Engineer: This site asks a binder to do several jobs at once. It mixes exposed aromatic rings with lysines, acids, an asparagine and flexible glycines, so grease alone or charge alone can't cover it. The target is the zinc finger CHC2-type domain-containing protein from Bacteroidetes bacterium 4484_276, and the binder is a nanobody. Residues are numbered straight along each chain.

Target sequence: MEIKEIKHSLSIETVLQHYNLKPNKNQMINCPFHKDDKPSLKIYPKTNSFNCFGCDTGGDQIEFIQLKEKCNNFIAS

Starting nanobody, the first parent sequence: QVQLQESGGGLVQPGGSLRLSCAASGSGFSDYRLGWYRQPPGKQREWVATILIDDETDYADSVKGRFAISRDNAKNTVYLQMNDLKPEDTAVYYCNALRRLRRSWGQGTQVTVSS

Co-folded model of the target and the binder:
């Protein structure tokens, strides 16, 4: 399955659910990519994208996975 | 990579309007997620507005209904139309561009709202 086909079949909501991240009513989570004590990462379901207003991180659902797996691999090693 | 240059700041009375521009150089402008941030005097930088690659827009609550972000891909330019300006809007305004996990910032333009 090509990356284009994966983008069509995988929503950012599904990605967030996989990582046990639940957006609040304003479509925000605490950013998992920097230390933050308040929600600063916004989810845009229409474009399957996110943007963190605190730390310059953002992208689509595939880039979210890439960043999250990078963080998980670093912690595991 | 993209280089960004803001313009259009200045001194304006409360209730007035300004239009900020941010000219981008480099390739791939239409693929960037673009935004405006501001840093009020003595405060941390705060988000103002974002325009996504499909032209969906989003705004901080403090500026909804007064500010409008737009872009012109032919001119490689993003705009912030600011109406009904208040003293609280005084800040250095920065544009930014995000693509492939990389964010670039402009140098900023000063907006001062004062009687």
């Amino acid at each position: 399955m090509e990356i284009k086909e994966i983008k069509h079949s995988l929503s950012i909501e599904t990605v967030l659910q996989h990582y046990n991240l639940k957006p609040n009513k304003n479509q925000m989570i605490n950013c998992p990519f920097h230390k933050d004590d308040k929600p600063s990462l916004k989810i845009y379901p229409k474009t399957n994208s996110f943007n963190c207003f605190g730390c310059d991180t953002g992208g689509d659902q595939i880039e979210f996975i890439q960043l999250k797996e990078k963080c998980n691999n670093f912690i595991a090693s | 990579q993209v280089q960004l240059q803001e313009s259009g700041g200045g001194l304006v009375q409360p209730g007035g309007s300004l239009r900020l521009s941010c000219a981008a150089s480099g390739s791939g402008f239409s693929d960037y997620r673009l935004g405006w941030y501001r840093q009020p005097p003595g405060k941390q930088r705060e988000w103002v507005a974002t325009i996504l690659i499909d032209d969906e827009t989003d705004y901080a609550d403090s500026v909804k209904g007064r500010f409008a972000i737009s872009r012109d891909n032919a001119k490689n330019t993003v705009y912030l139309q600011m109406n009904d300006l208040k003293p609280e809007d005084t800040a250095v305004y920065y544009c930014n561009a995000l693509r492939r996990l990389r964010r670039s910032w402009g140098q900023g333009t000063q907006v001062t709202v004062s009687s």

Analyst: Everything said here about structure or binding comes from computer prediction, not from experiment. In the starting model, binder W47 rests against target F53, and L52 covers Y44. D58 pairs with K42 and hydrogen-bonds to Y44. In CDR3, L98 meets G58, L101 lies against E63 and L67, and R103 reaches N51 and D56.

Engineer: The first edit is R to F at position 33, in CDR1, where the arginine lies against target G59. Does an aromatic ring suit that spot?

Analyst: It is predicted to be harmless, with no real gain, so the parent sequence stays. F33 contacts S49 instead of G59, and W105 loses its packing against D56. One modest contact replaces another, which may be why little changes.

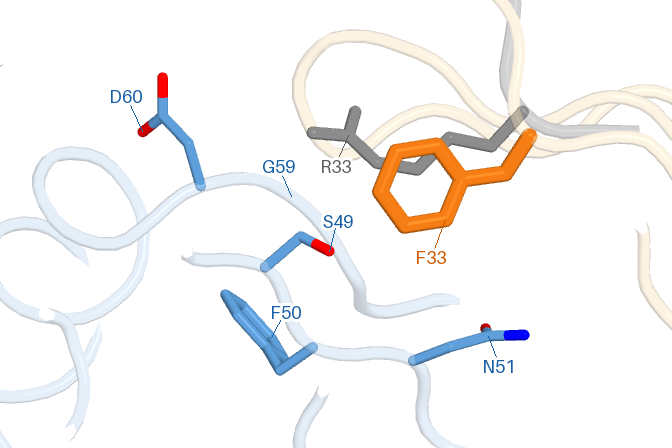
Close-up of R33F, with the old side chain in gray, the new one in orange and target residues S49, F50, N51, G59 and D60 in blue. The close-ups each come from a single predicted structure, whose polar contacts are dashed; the text follows the consensus of the predictions, so the two can differ.

Engineer: Next come two edits together: D to S at position 31 in CDR1, and L to N at position 101 in CDR3. What does the pair do?

Analyst: The pair is predicted to stabilize the complex, a plain improvement, and becomes the parent sequence. Position 31 has no steady target contact before or after. L101 packs against E63 and L67; N101 keeps L67, adds T57, and its side chain hydrogen-bonds to the backbone of G58 and E63. The two backbones also bond at G58. A polar amide probably suits these exposed backbone groups better than leucine, though the edits aren't separated.

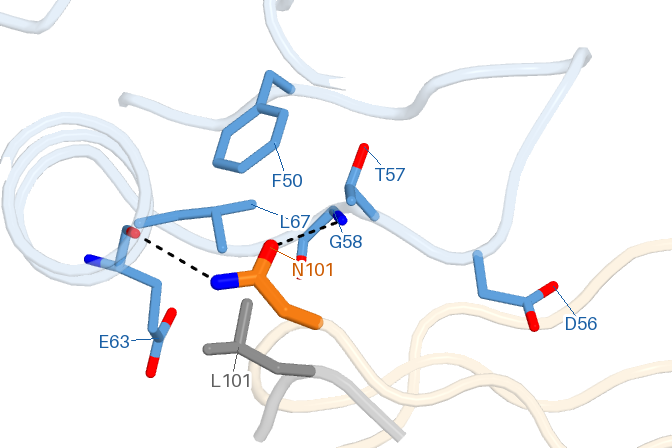
Close-up of L101N with target residues F50, D56, T57, G58, E63 and L67.

Engineer: Now R to H at position 100 and N to L at position 101, neighbours in CDR3. R100 pairs with E63 in the parent sequence. Can histidine and leucine take over?

Analyst: Together they are predicted to be harmful, and the parent sequence is kept. H100 hydrogen-bonds to E63 but has no salt bridge there. L101 returns to packing on E63 and L67, without asparagine's hydrogen bonds. Lost charge pairing and lost polar contacts could both contribute; the round can't divide the blame.

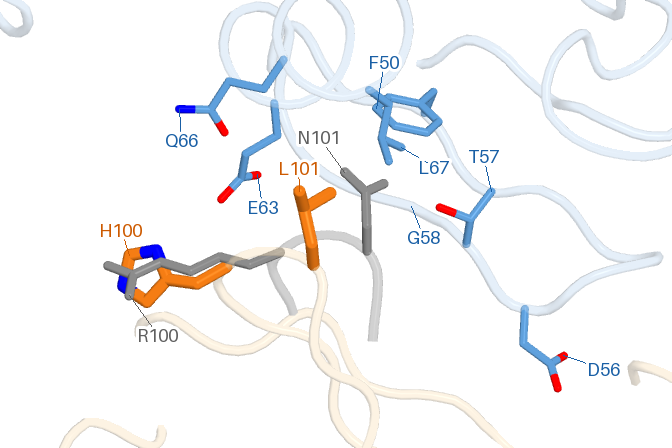
Close-up of R100H and N101L with target residues F50, D56, T57, G58, E63, Q66 and L67.

Engineer: The following round joins D to T at position 58 in CDR2 with N to S at position 101. Both new residues are polar but smaller. Is that enough?

Analyst: No: the pair is predicted to destabilize the complex severely, so the parent sequence stands. The model finds no dependable placement for this variant, leaving no new contacts to read. What is at stake is D58's salt bridge with K42 and bond to Y44, plus N101's contacts with T57, G58, E63 and L67. Threonine has no charge to offer K42, a likely part of the problem.

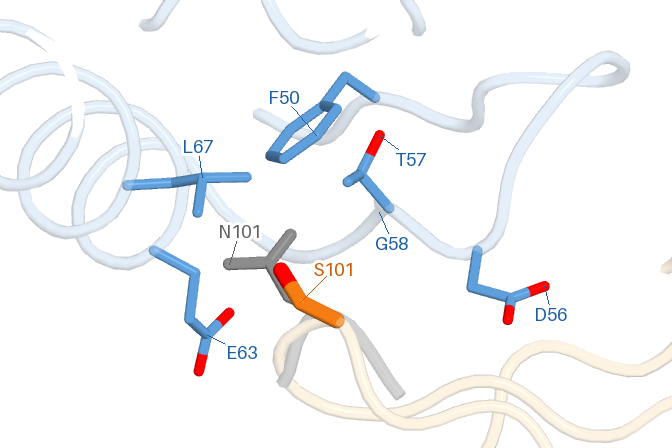
Close-up of N101S, laid onto the earlier design's pose, with target residues F50, D56, T57, G58, E63 and L67.

Engineer: T to V at position 50, at the start of CDR2, trades a hydroxyl for a methyl of similar size. T50 only grazes Y44, N51 and F53. Does the swap matter?

Analyst: It is predicted to be neutral, and the parent sequence doesn't change. V50 still skims Y44 and N51 but no longer touches F53. With so little contact at stake, a small effect is unsurprising.

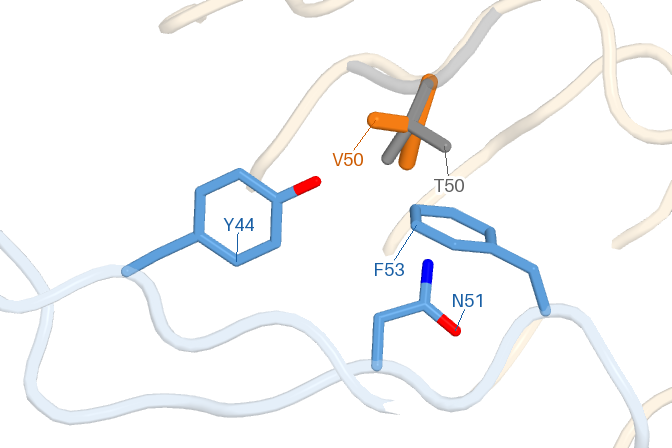
Close-up of T50V with target residues Y44, N51 and F53.

Engineer: At position 98 in CDR3, the edit is L to Y. L98 sits against N51, T57 and G58. Could a larger ring with a hydroxyl cover more?

Analyst: The edit is predicted to be very harmful, and the parent sequence remains. The binding arrangement can no longer be modelled with confidence. As this is a single edit, the loss belongs to it; tyrosine's bulk may not fit where leucine does.

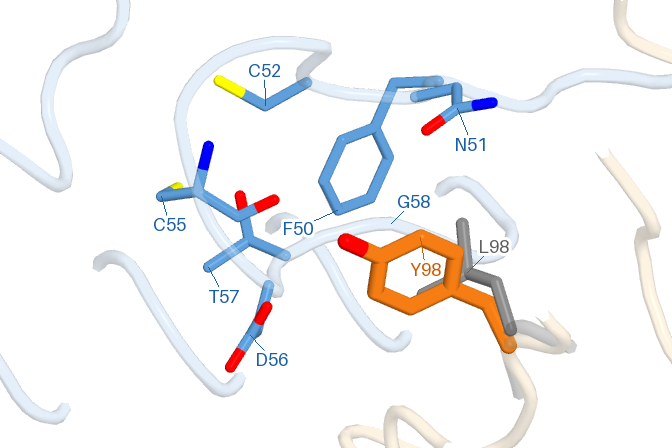
Close-up of L98Y, laid onto the earlier design's pose, with target residues F50, N51, C52, C55, D56, T57 and G58.

Engineer: Back to CDR1, with R to M at position 33. This removes the charge but keeps a long, flexible chain. How does it fare?

Analyst: It is predicted to be helpful, by a plain margin, and joins the parent sequence. M33 packs against N51 where R33 met G59, while N101 loses its side-chain bond to the backbone of E63. A flexible, uncharged chain may suit this spot, whereas the more rigid phenylalanine brought no gain in the earlier background.

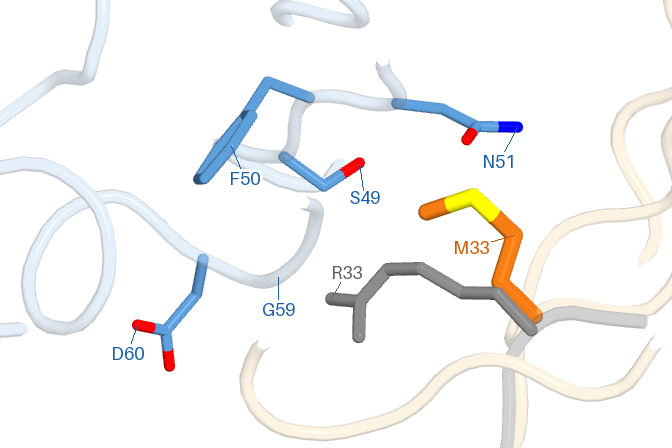
Close-up of R33M with target residues S49, F50, N51, G59 and D60.

Engineer: Then M to T at position 33 comes with N to Q at position 101. One side chain shrinks, and the other keeps its amide but grows longer. Is that tolerated?

Analyst: The combination is predicted to be strongly destabilizing, and is dropped. T33 scarcely reaches N51. Q101 keeps the backbone-to-backbone bond with G58 and packs on E63 and L67, but loses T57 and the side-chain bond to G58. L98 also loses N51 and T57. Threonine's short reach fits the weaker contact at N51, but the two edits share the result.

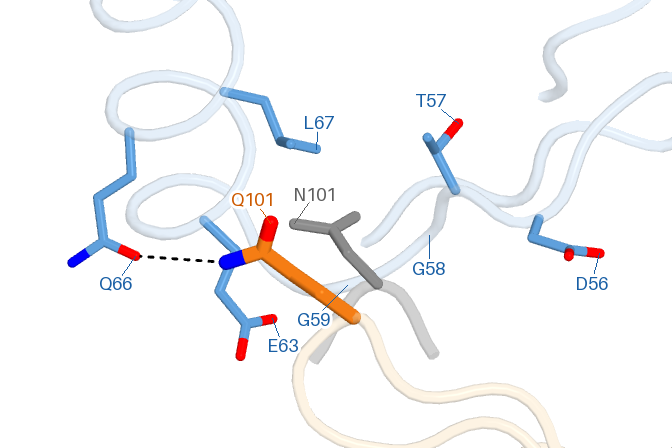
Close-up of N101Q with target residues D56, T57, G58, G59, E63, Q66 and L67.

Engineer: Two charged positions change next: D to P at position 58 and R to F at position 103. R103 bonds to N51 and to the backbone of C52 and C55, and pairs with D56. What follows?

Analyst: A large predicted loss: the double edit is very harmful, and the parent sequence holds. No trustworthy pose emerges. Neither proline nor phenylalanine has a charged side chain to replace the pairings with K42 and D56, a plausible cause, though the edits can't be judged apart.

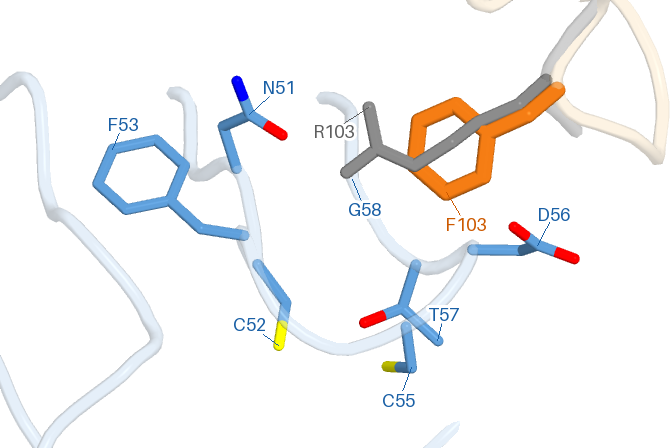
Close-up of R103F, laid onto the earlier design's pose, with target residues N51, C52, F53, C55, D56, T57 and G58.

Engineer: What about S to Y at position 31 together with D to N at position 54? D54, in CDR2, pairs with K46 and packs on T47.

Analyst: The pair is predicted to make no real difference, so neither edit is carried forward. Y31 finds no steady partner, just like S31. N54 keeps T47 but, being uncharged, gives up the salt bridge with K46. That bridge may contribute little, unless Y31 offsets its loss in a way the contacts don't show.

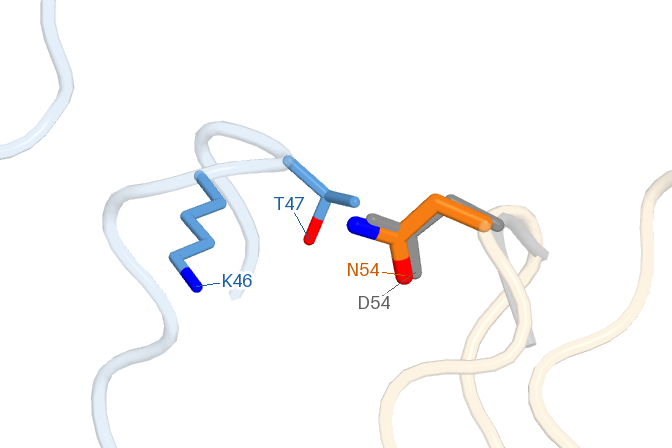
Close-up of D54N with target residues K46 and T47.

Engineer: The next pair is L to M at position 52 in CDR2, where leucine covers Y44, and N to Y at position 101. Does either loop have room to adapt?

Analyst: Together the edits are predicted to destabilize the complex badly, and the parent sequence is retained. The model offers no firm pose. Tyrosine is much bulkier than asparagine and lacks its amide, which may disturb the contacts around G58; the part played by methionine stays unknown.

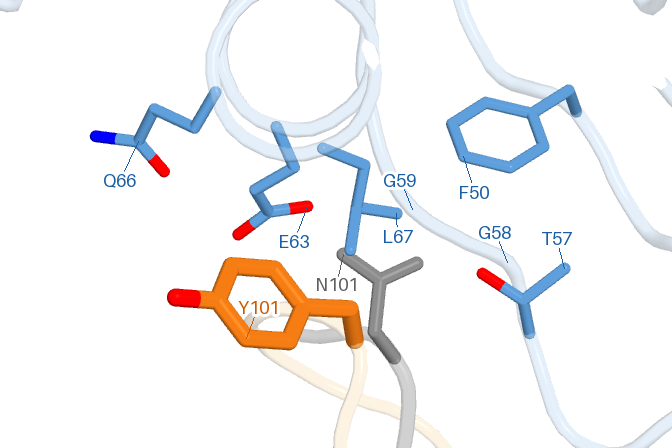
Close-up of N101Y with target residues F50, T57, G58, G59, E63, Q66 and L67.

Engineer: Now E to Q at position 56 in CDR2, with R to K at position 103. The first removes a charge that grazes Y44 and K46; the second keeps a charge but changes its shape.

Analyst: This pair is predicted to be helpful, again plainly, and becomes the parent sequence. Q56 still only brushes Y44 and K46, and now T47. K103 keeps the bonds to N51 and to the backbone of C52 and C55, and still packs on D56, though the salt bridge is no longer seen. Y37 gains F53, while L98 loses T57. These mixed changes don't explain the gain or show which edit earns it.

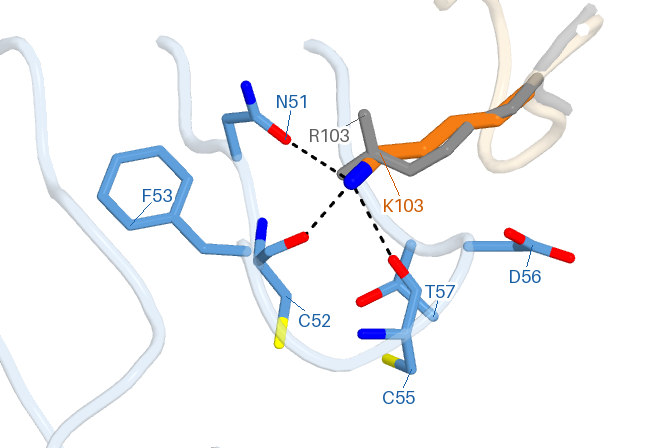
Close-up of R103K with target residues N51, C52, F53, C55, D56 and T57.

Engineer: R to F at position 102, in CDR3, looks peripheral, since R102 hardly meets D56. Can it become aromatic?

Analyst: It is predicted to be highly harmful, and the parent sequence is unchanged. F102 has no steady target contact. Elsewhere, L98 loses N51 and G58, and Y37 exchanges packing on F53 for a hydrogen bond to N51. R100 gains a salt bridge with D60 and packing on I62. The interface shifts, but R102's own slight contact doesn't explain so large a loss.

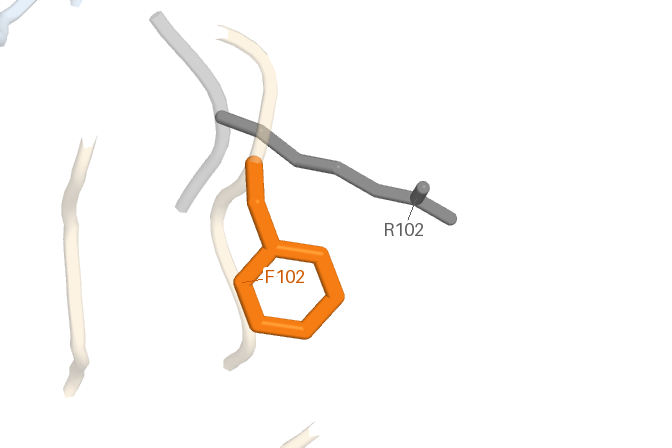
Close-up of R102F, with the old binder laid onto the new pose and no target residue close enough to be drawn.

Engineer: Then L to S at position 98 and R to Y at position 102 arrive together. Does a small polar residue work where leucine meets N51 and G58?

Analyst: The pair is predicted to be severely destabilizing, and is rejected. No convincing pose is found. Serine is too small and polar to replace leucine's greasy surface, which probably hurts, but the change at 102 clouds the verdict.

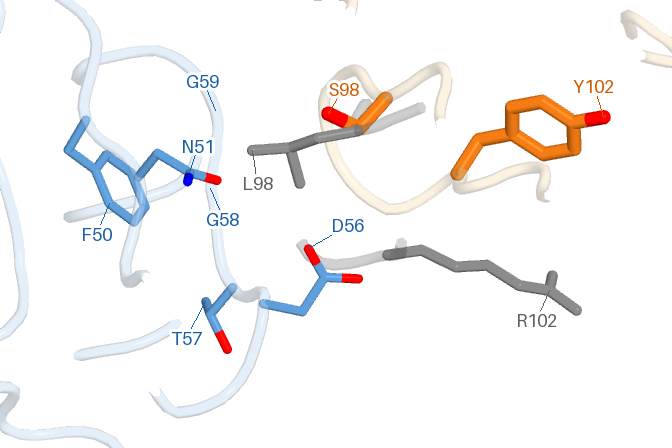
Close-up of L98S and R102Y with target residues F50, N51, D56, T57, G58 and G59.

Engineer: L to Y at position 98 returns, this time with K to R at position 103. Does the newer background change the answer?

Analyst: It doesn't: the pair is predicted to be very harmful, and the parent sequence stays. The pose is again unreliable. Tyrosine's size remains a likely obstacle, in line with its result alone; the effect of K103R can't be read from this round.

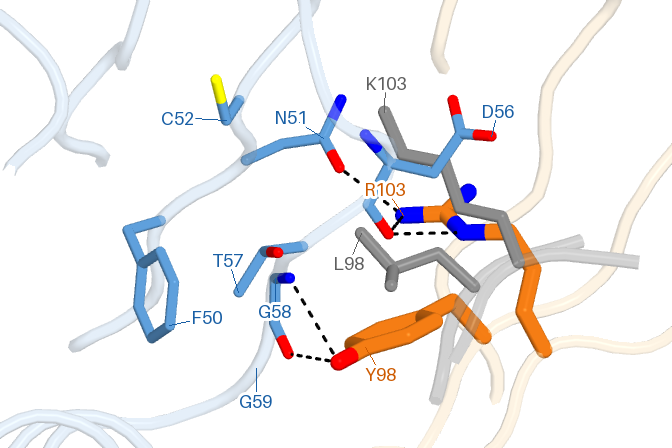
Close-up of L98Y and K103R with target residues F50, N51, C52, D56, T57, G58 and G59.

Engineer: And L to F at position 52, facing Y44? Ring against ring sounds attractive.

Analyst: It is nonetheless predicted to be strongly harmful, and the parent sequence stands. The model loses confidence in the pose. Phenylalanine's larger, flatter side chain may not fit the space leucine uses beside Y44.

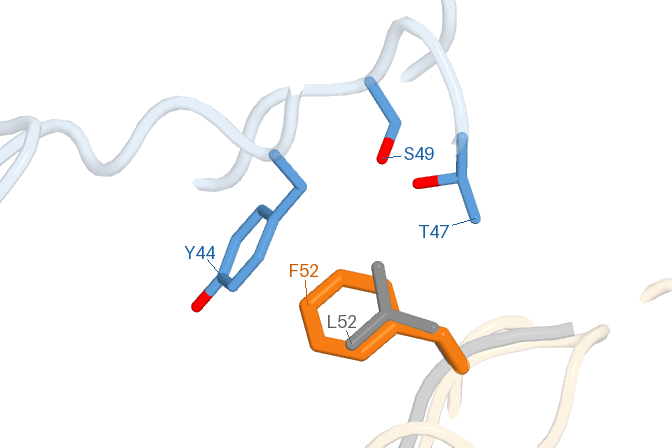
Close-up of L52F with target residues Y44, T47 and S49.

Engineer: Which sequence is the overall best, then?

Analyst: It is the one formed by E56Q and R103K, which also carries D31S, L101N and R33M. It is predicted to be far better than the start, with a confidently modelled interface.

Final nanobody: QVQLQESGGGLVQPGGSLRLSCAASGSGFSSYMLGWYRQPPGKQREWVATILIDDQTDYADSVKGRFAISRDNAKNTVYLQMNDLKPEDTAVYYCNALRRNRKSWGQGTQVTVSS

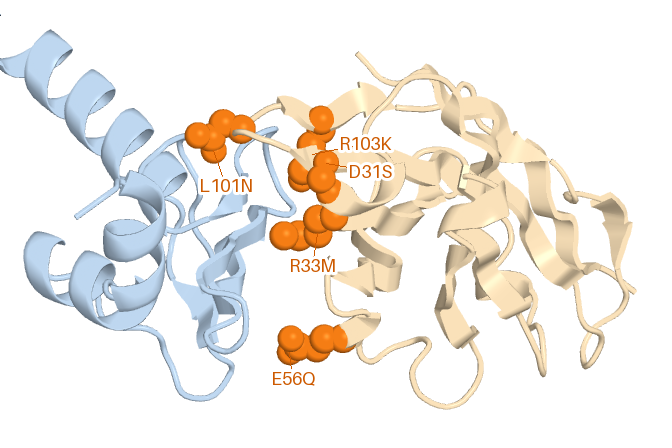
The whole final complex, with the target in pale blue, the binder in pale orange and side chains that differ from the start as orange spheres.

Engineer: What does this target want from a binder?

Analyst: The predictions favor leucine at 98 and 52, against N51 and G58 and against Y44. Tyrosine at 98 and phenylalanine at 52 each fail alone, so extra aromatic bulk is best avoided there. Position 33 favors methionine beside N51; phenylalanine is neutral in an earlier background, and threonine fails only in company.

At 101, asparagine is the best choice seen, bonding to the backbone of G58 and E63. Leucine, serine, glutamine and tyrosine all accompany losses, but always beside another edit. An acid at 58 suits K42 and Y44; threonine and proline do badly there, also in pairs. A positive residue at 103 suits N51 and D56, with lysine present in the best design, though its advantage over arginine isn't isolated.

Keep arginine at 102, even though its contacts don't say why, and favor it at 100 near E63, with less certainty. Positions 50, 31 and 54 look more forgiving, so they are reasonable places to vary the sequence while the leucines and the polar CDR3 contacts stay put.